Interviewer: The target is a bacterial sulfurtransferase TusA family protein: MTASDVKENVILVDCINQNCPMPLVNTRATIMKSKKGDIIKVIGTHPQSFEEIPMALDAMGKKIIEKRQEGNKWYIVFEV

The starting binder is this nanobody: QVQLQESGGGLVQAGGSLRLSCAASGSISGIISTGWYRQAPGKEREFVATINSKGRTYYADSVKGRFTISRDNAKNTVYLQMNSLKPEDTAVYYCAVLKLDEDDEDDFDFYWGQGTQVTVSS

Computed backbone of the complex, before any changes:
């Protein structure tokens, strides 16, 4: 394993303009394809998903690194 | 796994009210949120309202002030009170829960009811 392999474990999930349930479905699918320690960044616009994704992550014991809302857009960064 | 039973749909005149019920049974542990979604003919299913395990509620802009979601934990039932109904509210209304997977608590999924028809005539 090289240092560049460690630095390239950030995974983007683009959910901009997606309606429920797609942001949660896509986040789940990405988690299932990832490895422990991978960093996932989910971006979106649907306000219900901005609350419910963190609630699901907390219930699963995943570490939320950052979440932020900027106008109608938001992002959530977490470790698998 | 979790089973959802919807009721309360029907035909109502514009300006009227309906109350939808979603009773959850079976595997009900790990529910994160319960919500209502609707699909009109020829349109995509859209979010209407949700209530999460912390009691916070969210509404689509098109229903704010007219619809109220609530929960009766003793009955494992979530309600959608729909007031001041408009023909544009005509749709099949689906109950859905977001919950941890029964077999893998490191996973979550949506579970959907069969839907109940709401028809609002002018």

Designer: All structures and outcomes here are computed rather than measured, with each mutation's effect inferred from the predicted interface.

Interviewer: Numbering sequentially along each chain, the first step is F110H in the binder's CDR3. What happens?

Designer: F110 has no contacts to describe, since the starting nanobody cannot be placed reliably. The mutation is predicted to boost binding and becomes the running best. H110 rests against target P21 and L24, so a ring with some polarity may suit this spot.

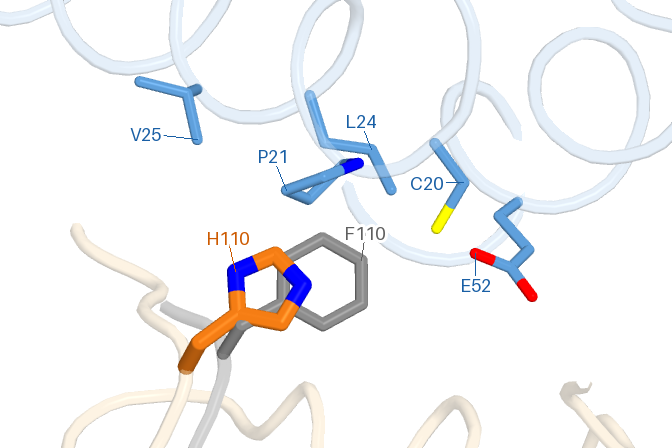
F110H, with the old side chain gray, the new one orange, and target C20, P21, L24, V25 and E52 blue. The close-ups each come from a single predicted structure, whose polar contacts are dashed; a bond that most other predictions lack is treated as absent in the text.

Interviewer: What about D109E, next door?

Designer: Binder D109 lies against target R28 and forms a salt bridge with it. Computed binding goes down, so aspartate stays. The variant's placement is uncertain, and since the charge is unchanged, the extra length may fit poorly in this version of the loop.

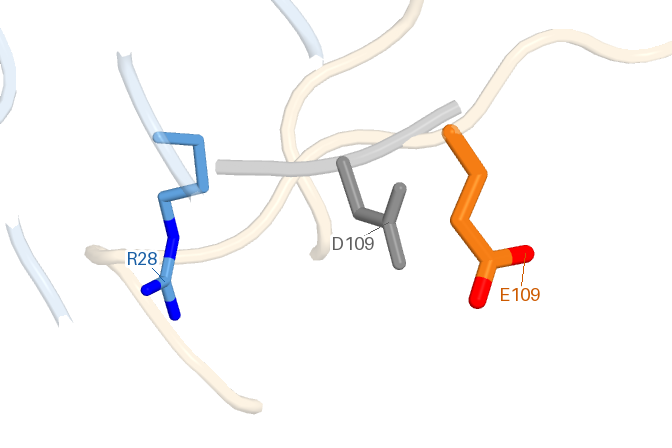
D109E beside target R28.

Interviewer: And Y58R, in CDR2?

Designer: Binder Y58 sits against target P47 and Q48 and hydrogen-bonds to E51. The variant is a far poorer predicted binder and is dropped. It has no dependable pose. Arginine could in principle pair with E51, but apparently cannot replace tyrosine's flat ring and hydroxyl.

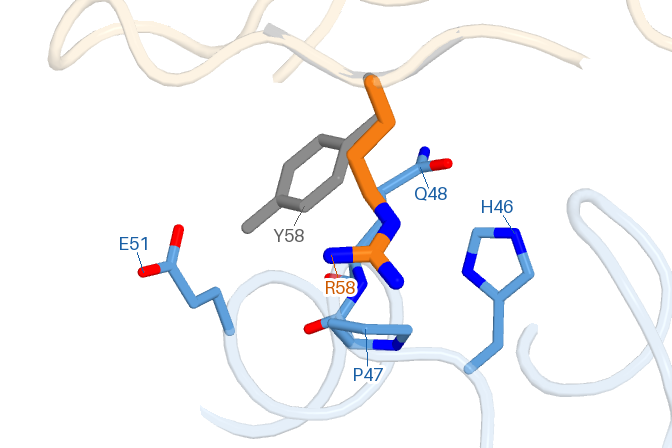
Y58R laid onto the earlier pose, with target H46, P47, Q48 and E51.

Interviewer: How does F108M fare in CDR3?

Designer: Binder F108 contacts target L24, R28, A56 and M60, and its backbone hydrogen-bonds to R28. The modelled interaction gets much weaker, and the running best stands. No clear arrangement emerges. Methionine is also hydrophobic, but may be too flexible to anchor the loop.

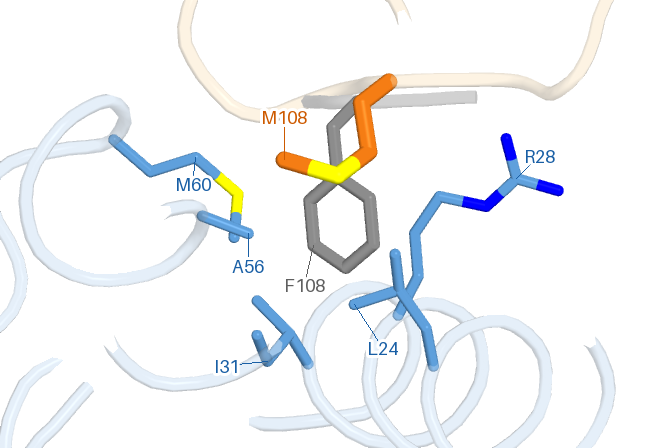
F108M among target L24, R28, I31, A56 and M60.

Interviewer: What about F108I?

Designer: It replaces the same phenylalanine, against target L24, R28, A56 and M60. Computed binding goes up sharply, and I108 joins H110 in the running best. Isoleucine keeps the backbone bond to R28 and the packing with A56 and M60, while giving up L24. Its compact, branched shape probably fits this helical surface better.

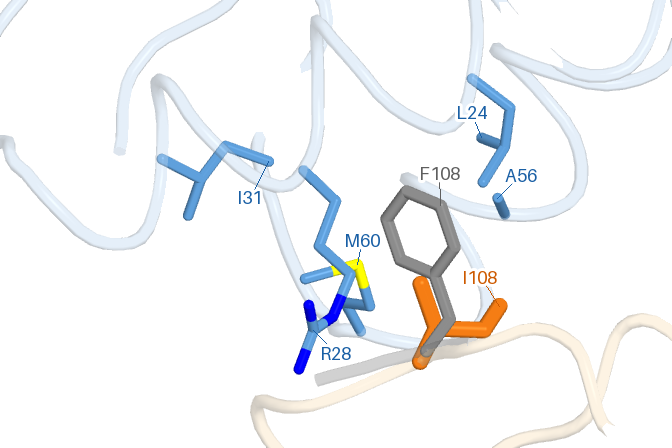
F108I among target L24, R28, I31, A56 and M60.

Interviewer: What does S53D do in CDR2?

Designer: Binder S53 only grazes target M55. The variant comes out far behind in the prediction, so serine stays. Its pose is unresolved. A negative charge may be unwelcome beside methionine, on a helix that also carries the target's E51 and E52.

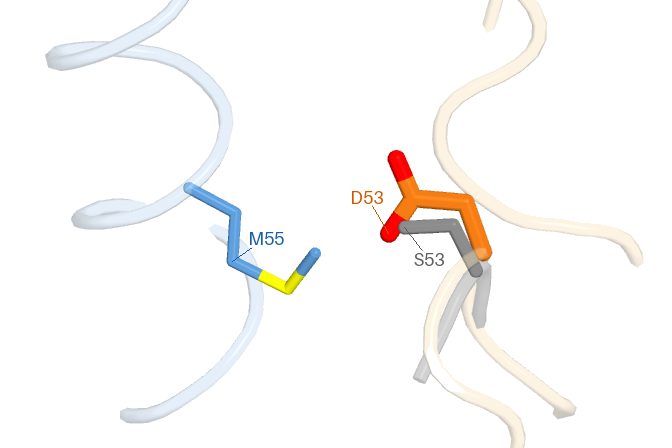
S53D beside target M55.

Interviewer: And S33A, in CDR1?

Designer: Binder S33 hydrogen-bonds to target E52. The mutation is predicted to diminish binding greatly and is not kept. The nanobody no longer has a settled position. Alanine lacks the hydroxyl, which suggests that this hydrogen bond matters.

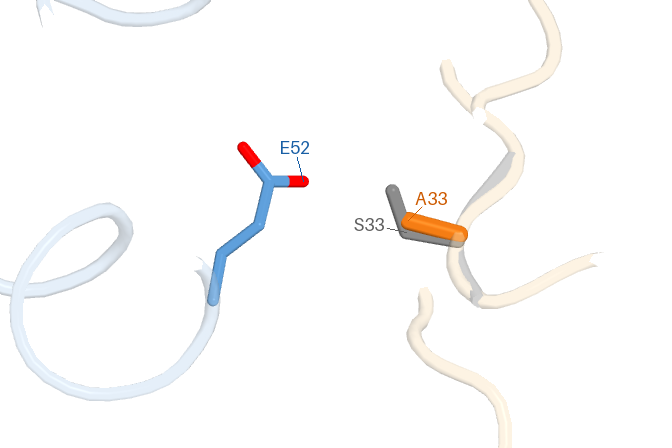
S33A laid onto the earlier pose, with target E52.

Interviewer: Back in CDR3, what comes of D109I?

Designer: It removes the aspartate paired with target R28. Computed binding drops steeply, and D109 remains. There are no trustworthy new contacts to inspect. The loop as it stands may depend on the salt bridge, or on the shape aspartate allows.

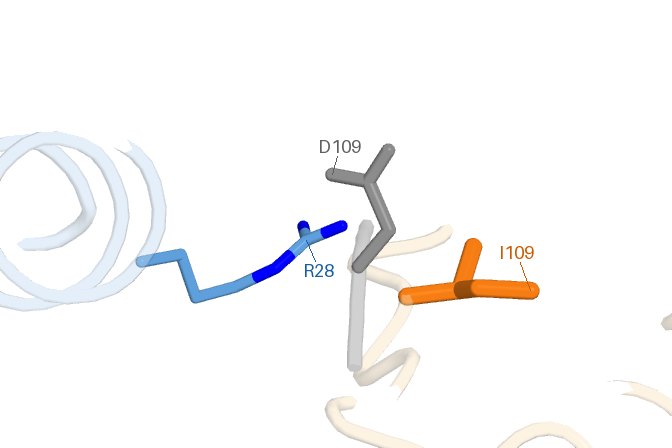
D109I beside target R28.

Interviewer: How about I108W?

Designer: Binder I108 touches target A56 and M60, with its backbone bonded to R28. Tryptophan makes a much poorer predicted binder, so isoleucine is retained. The complex becomes uncertain, plausibly because the double ring is too bulky for a site that suits a compact side chain.

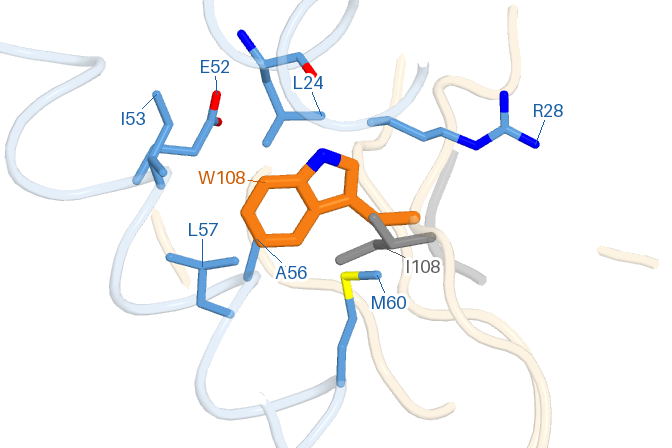
I108W laid onto the earlier pose, with target residues including L24, R28, A56 and M60.

Interviewer: What happens with L100F, also in CDR3?

Designer: Binder L100 leans on target A59. The modelled interaction weakens greatly, and the mutation is discarded. No reliable pose results. A rigid ring may not fit where leucine approaches the helix over a small alanine.

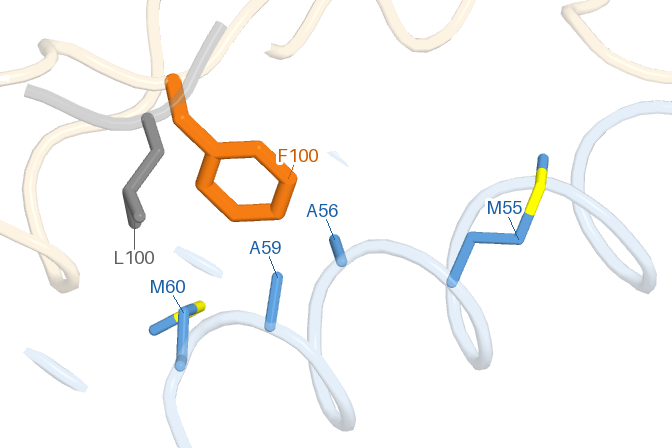
L100F near target M55, A56, A59 and M60.

Interviewer: And D109W?

Designer: Again the binder gives up the aspartate that bridges to target R28. This step falls far behind in the prediction, leaving the running best unchanged. The variant cannot be positioned with confidence, and in this loop tryptophan seemingly fails to make up for what aspartate provides.

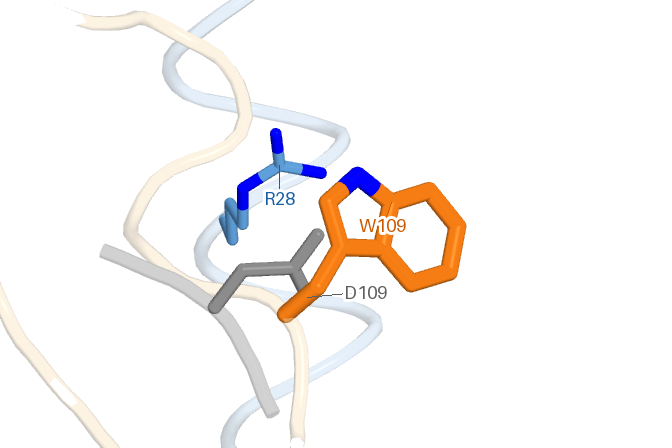
D109W laid onto the earlier pose, with target R28.

Interviewer: What does T50L do in CDR2?

Designer: Binder T50 makes only glancing contact with target C20 and Q48. Leucine is predicted to diminish binding severely and is left out. The binding geometry is unclear, but light contact need not mean there is room for a larger, nonpolar side chain.

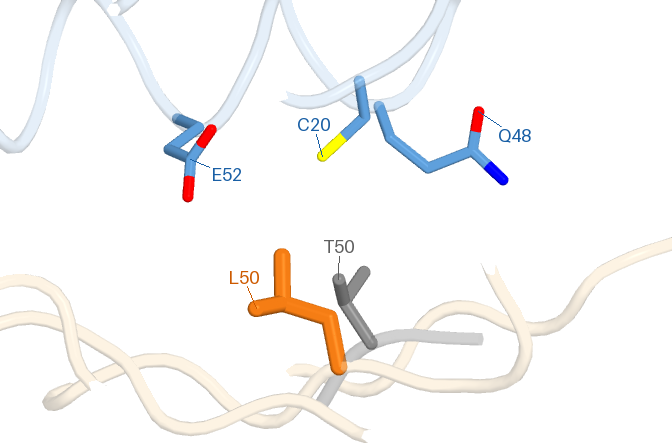
T50L near target C20, Q48 and E52.

Interviewer: And T50D?

Designer: It replaces the same threonine that brushes target C20 and Q48. Computed binding goes far down, so T50 stays. This variant also lacks a convincing pose. Target E52 might repel the charge, and both replacements together suggest a need for something small, polar and neutral.

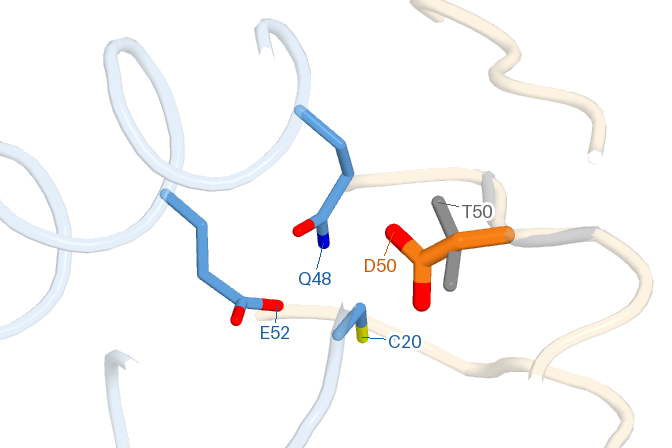
T50D laid onto the earlier pose, with target C20, Q48 and E52.

Interviewer: How does H110I turn out?

Designer: Binder H110 lies against target P21 and L24. The variant is a far poorer predicted binder and is set aside. Its placement is doubtful. Hydrophobicity alone seems insufficient, perhaps because a branched chain cannot lie flat against proline as a ring can.

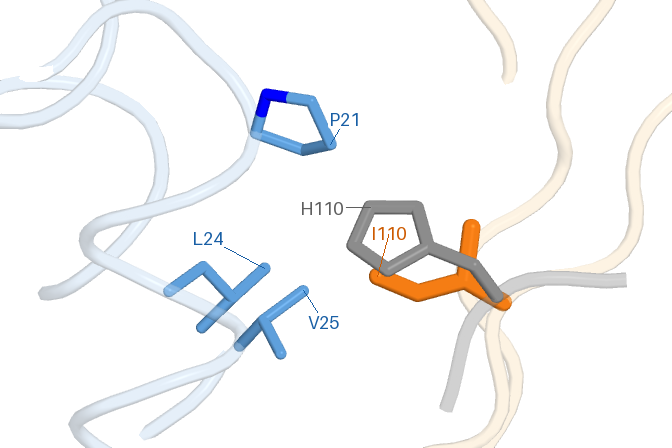
H110I near target P21, L24 and V25.

Interviewer: What about H110S?

Designer: This takes away the same ring from target P21 and L24. The modelled interaction becomes much weaker, and serine is not adopted. No firm pose appears. Serine offers polarity but is probably too short to cover that patch.

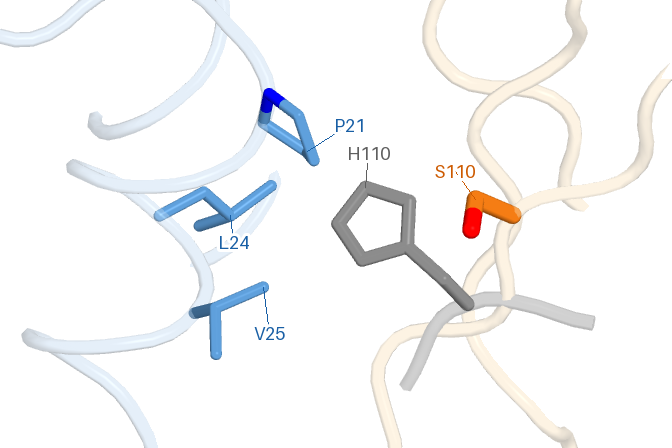
H110S near target P21, L24 and V25.

Interviewer: And H110Y?

Designer: The starting point is again histidine on target P21 and L24. Tyrosine comes out ahead in the prediction and enters the running best alongside I108. It keeps those contacts, reaches target V25 and hydrogen-bonds to E52. Elsewhere, binder F47 now meets target Q48, binder T50 hydrogen-bonds to that same glutamine, and binder W112 settles against target P21. A ring bearing a polar group would explain the preference for histidine and tyrosine over the other residues seen here.

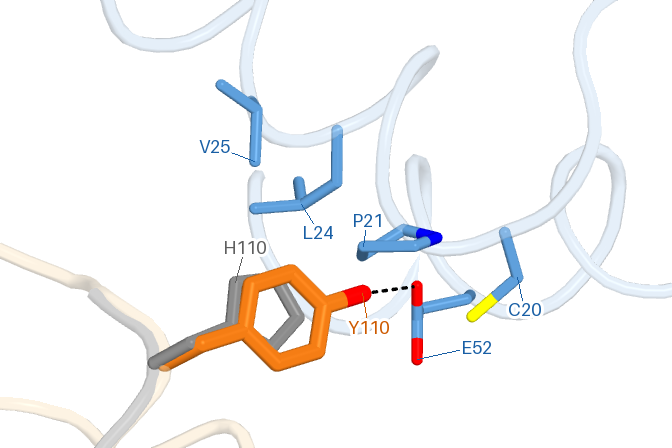
H110Y near target C20, P21, L24, V25 and E52.

Interviewer: What comes of L98V in CDR3?

Designer: Binder L98 nestles against target L24 and E52. Computed binding falls sharply, so leucine is kept. The variant has no well-defined pose. Valine is shorter and may leave a gap beside the target residues that binder Y110 also uses.

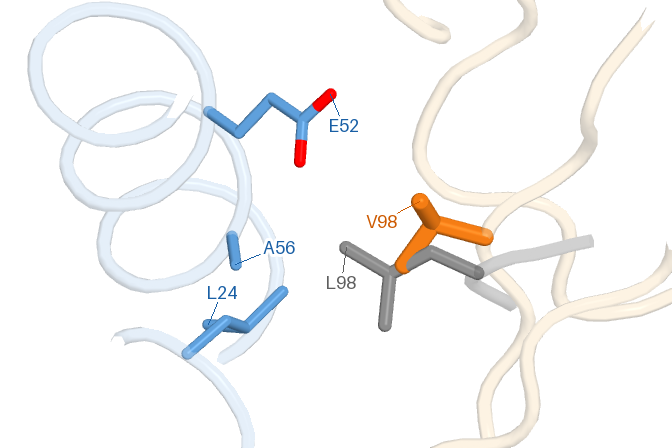
L98V near target L24, E52 and A56.

Interviewer: How about D109S?

Designer: Binder D109 still rests on target R28 and forms its salt bridge. Predicted binding is about the same, and the running best keeps aspartate. Serine only skims R28, so the bridge appears dispensable in this design.

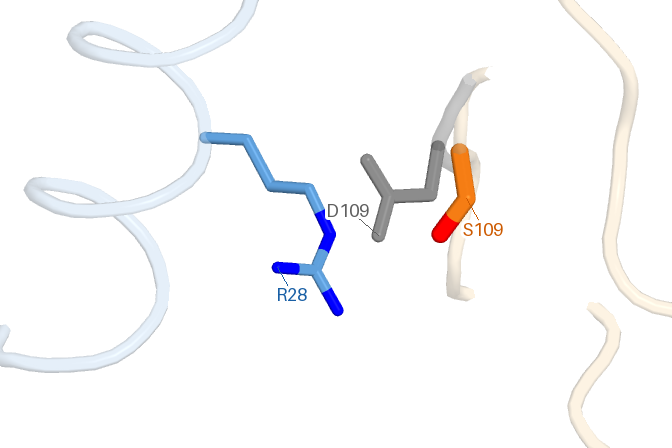
D109S beside target R28.

Interviewer: And D109F?

Designer: The same pairing of aspartate with target R28 is removed. The modelled interaction is essentially unchanged, and D109 stays. Phenylalanine lies along R28 without a salt bridge. The earlier losses at this position all came with H110, so Y110 may steady the interface enough to tolerate changes. That is tentative, because no replacement appears in both backgrounds.

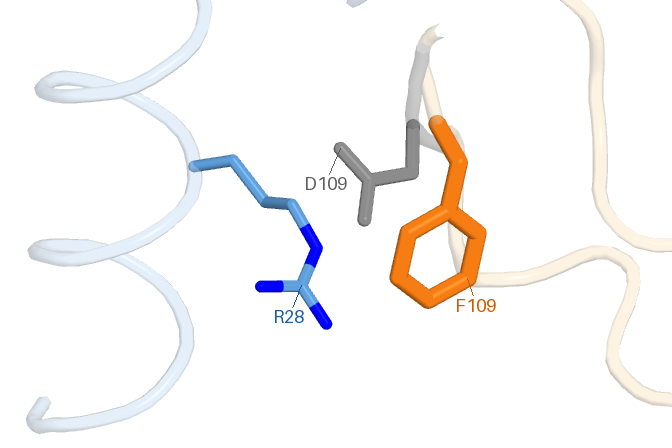
D109F beside target R28.

Interviewer: Which design is best overall?

Designer: F108I+F110Y, a far better predicted binder than the start, with a confidently modelled interface: QVQLQESGGGLVQAGGSLRLSCAASGSISGIISTGWYRQAPGKEREFVATINSKGRTYYADSVKGRFTISRDNAKNTVYLQMNSLKPEDTAVYYCAVLKLDEDDEDDIDYYWGQGTQVTVSS

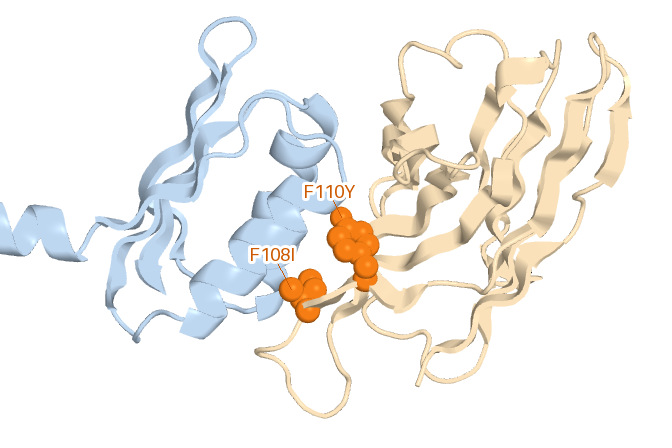
The whole final complex, with the target pale blue, the binder pale orange, and the changed side chains I108 and Y110 as orange spheres.

Interviewer: So what does this target want from a binder?

Designer: The predictions favor closely fitted packing on its helices, with hydrogen-bond partners for its glutamates. In CDR3, that means a compact, branched hydrophobe at 108 against target A56 and M60, and a polar ring at 110, preferably tyrosine, covering target P21, L24 and V25 while bonding to E52. Leucines suit binder positions 98 and 100. Binder D107 and D109 pair with target R28, although serine or phenylalanine serves about as well at 109 in the final design.

In the other loops, the predictions favor small hydroxyl side chains at 33 and 50, for target E52 and Q48 respectively, and tyrosine at 58 for target E51. Binder I32, N52 and K54 gather around target M55, and framework Y37, F47 and W112 cover target C20 and P21, though no step tests these.

The changes to avoid are negative charge at binder 50 or 53, extra bulk at 50, 100 or 108, a flexible chain at 108, a shorter one at 98, and loss of the hydroxyl at 33 or the rings at 58 and 110.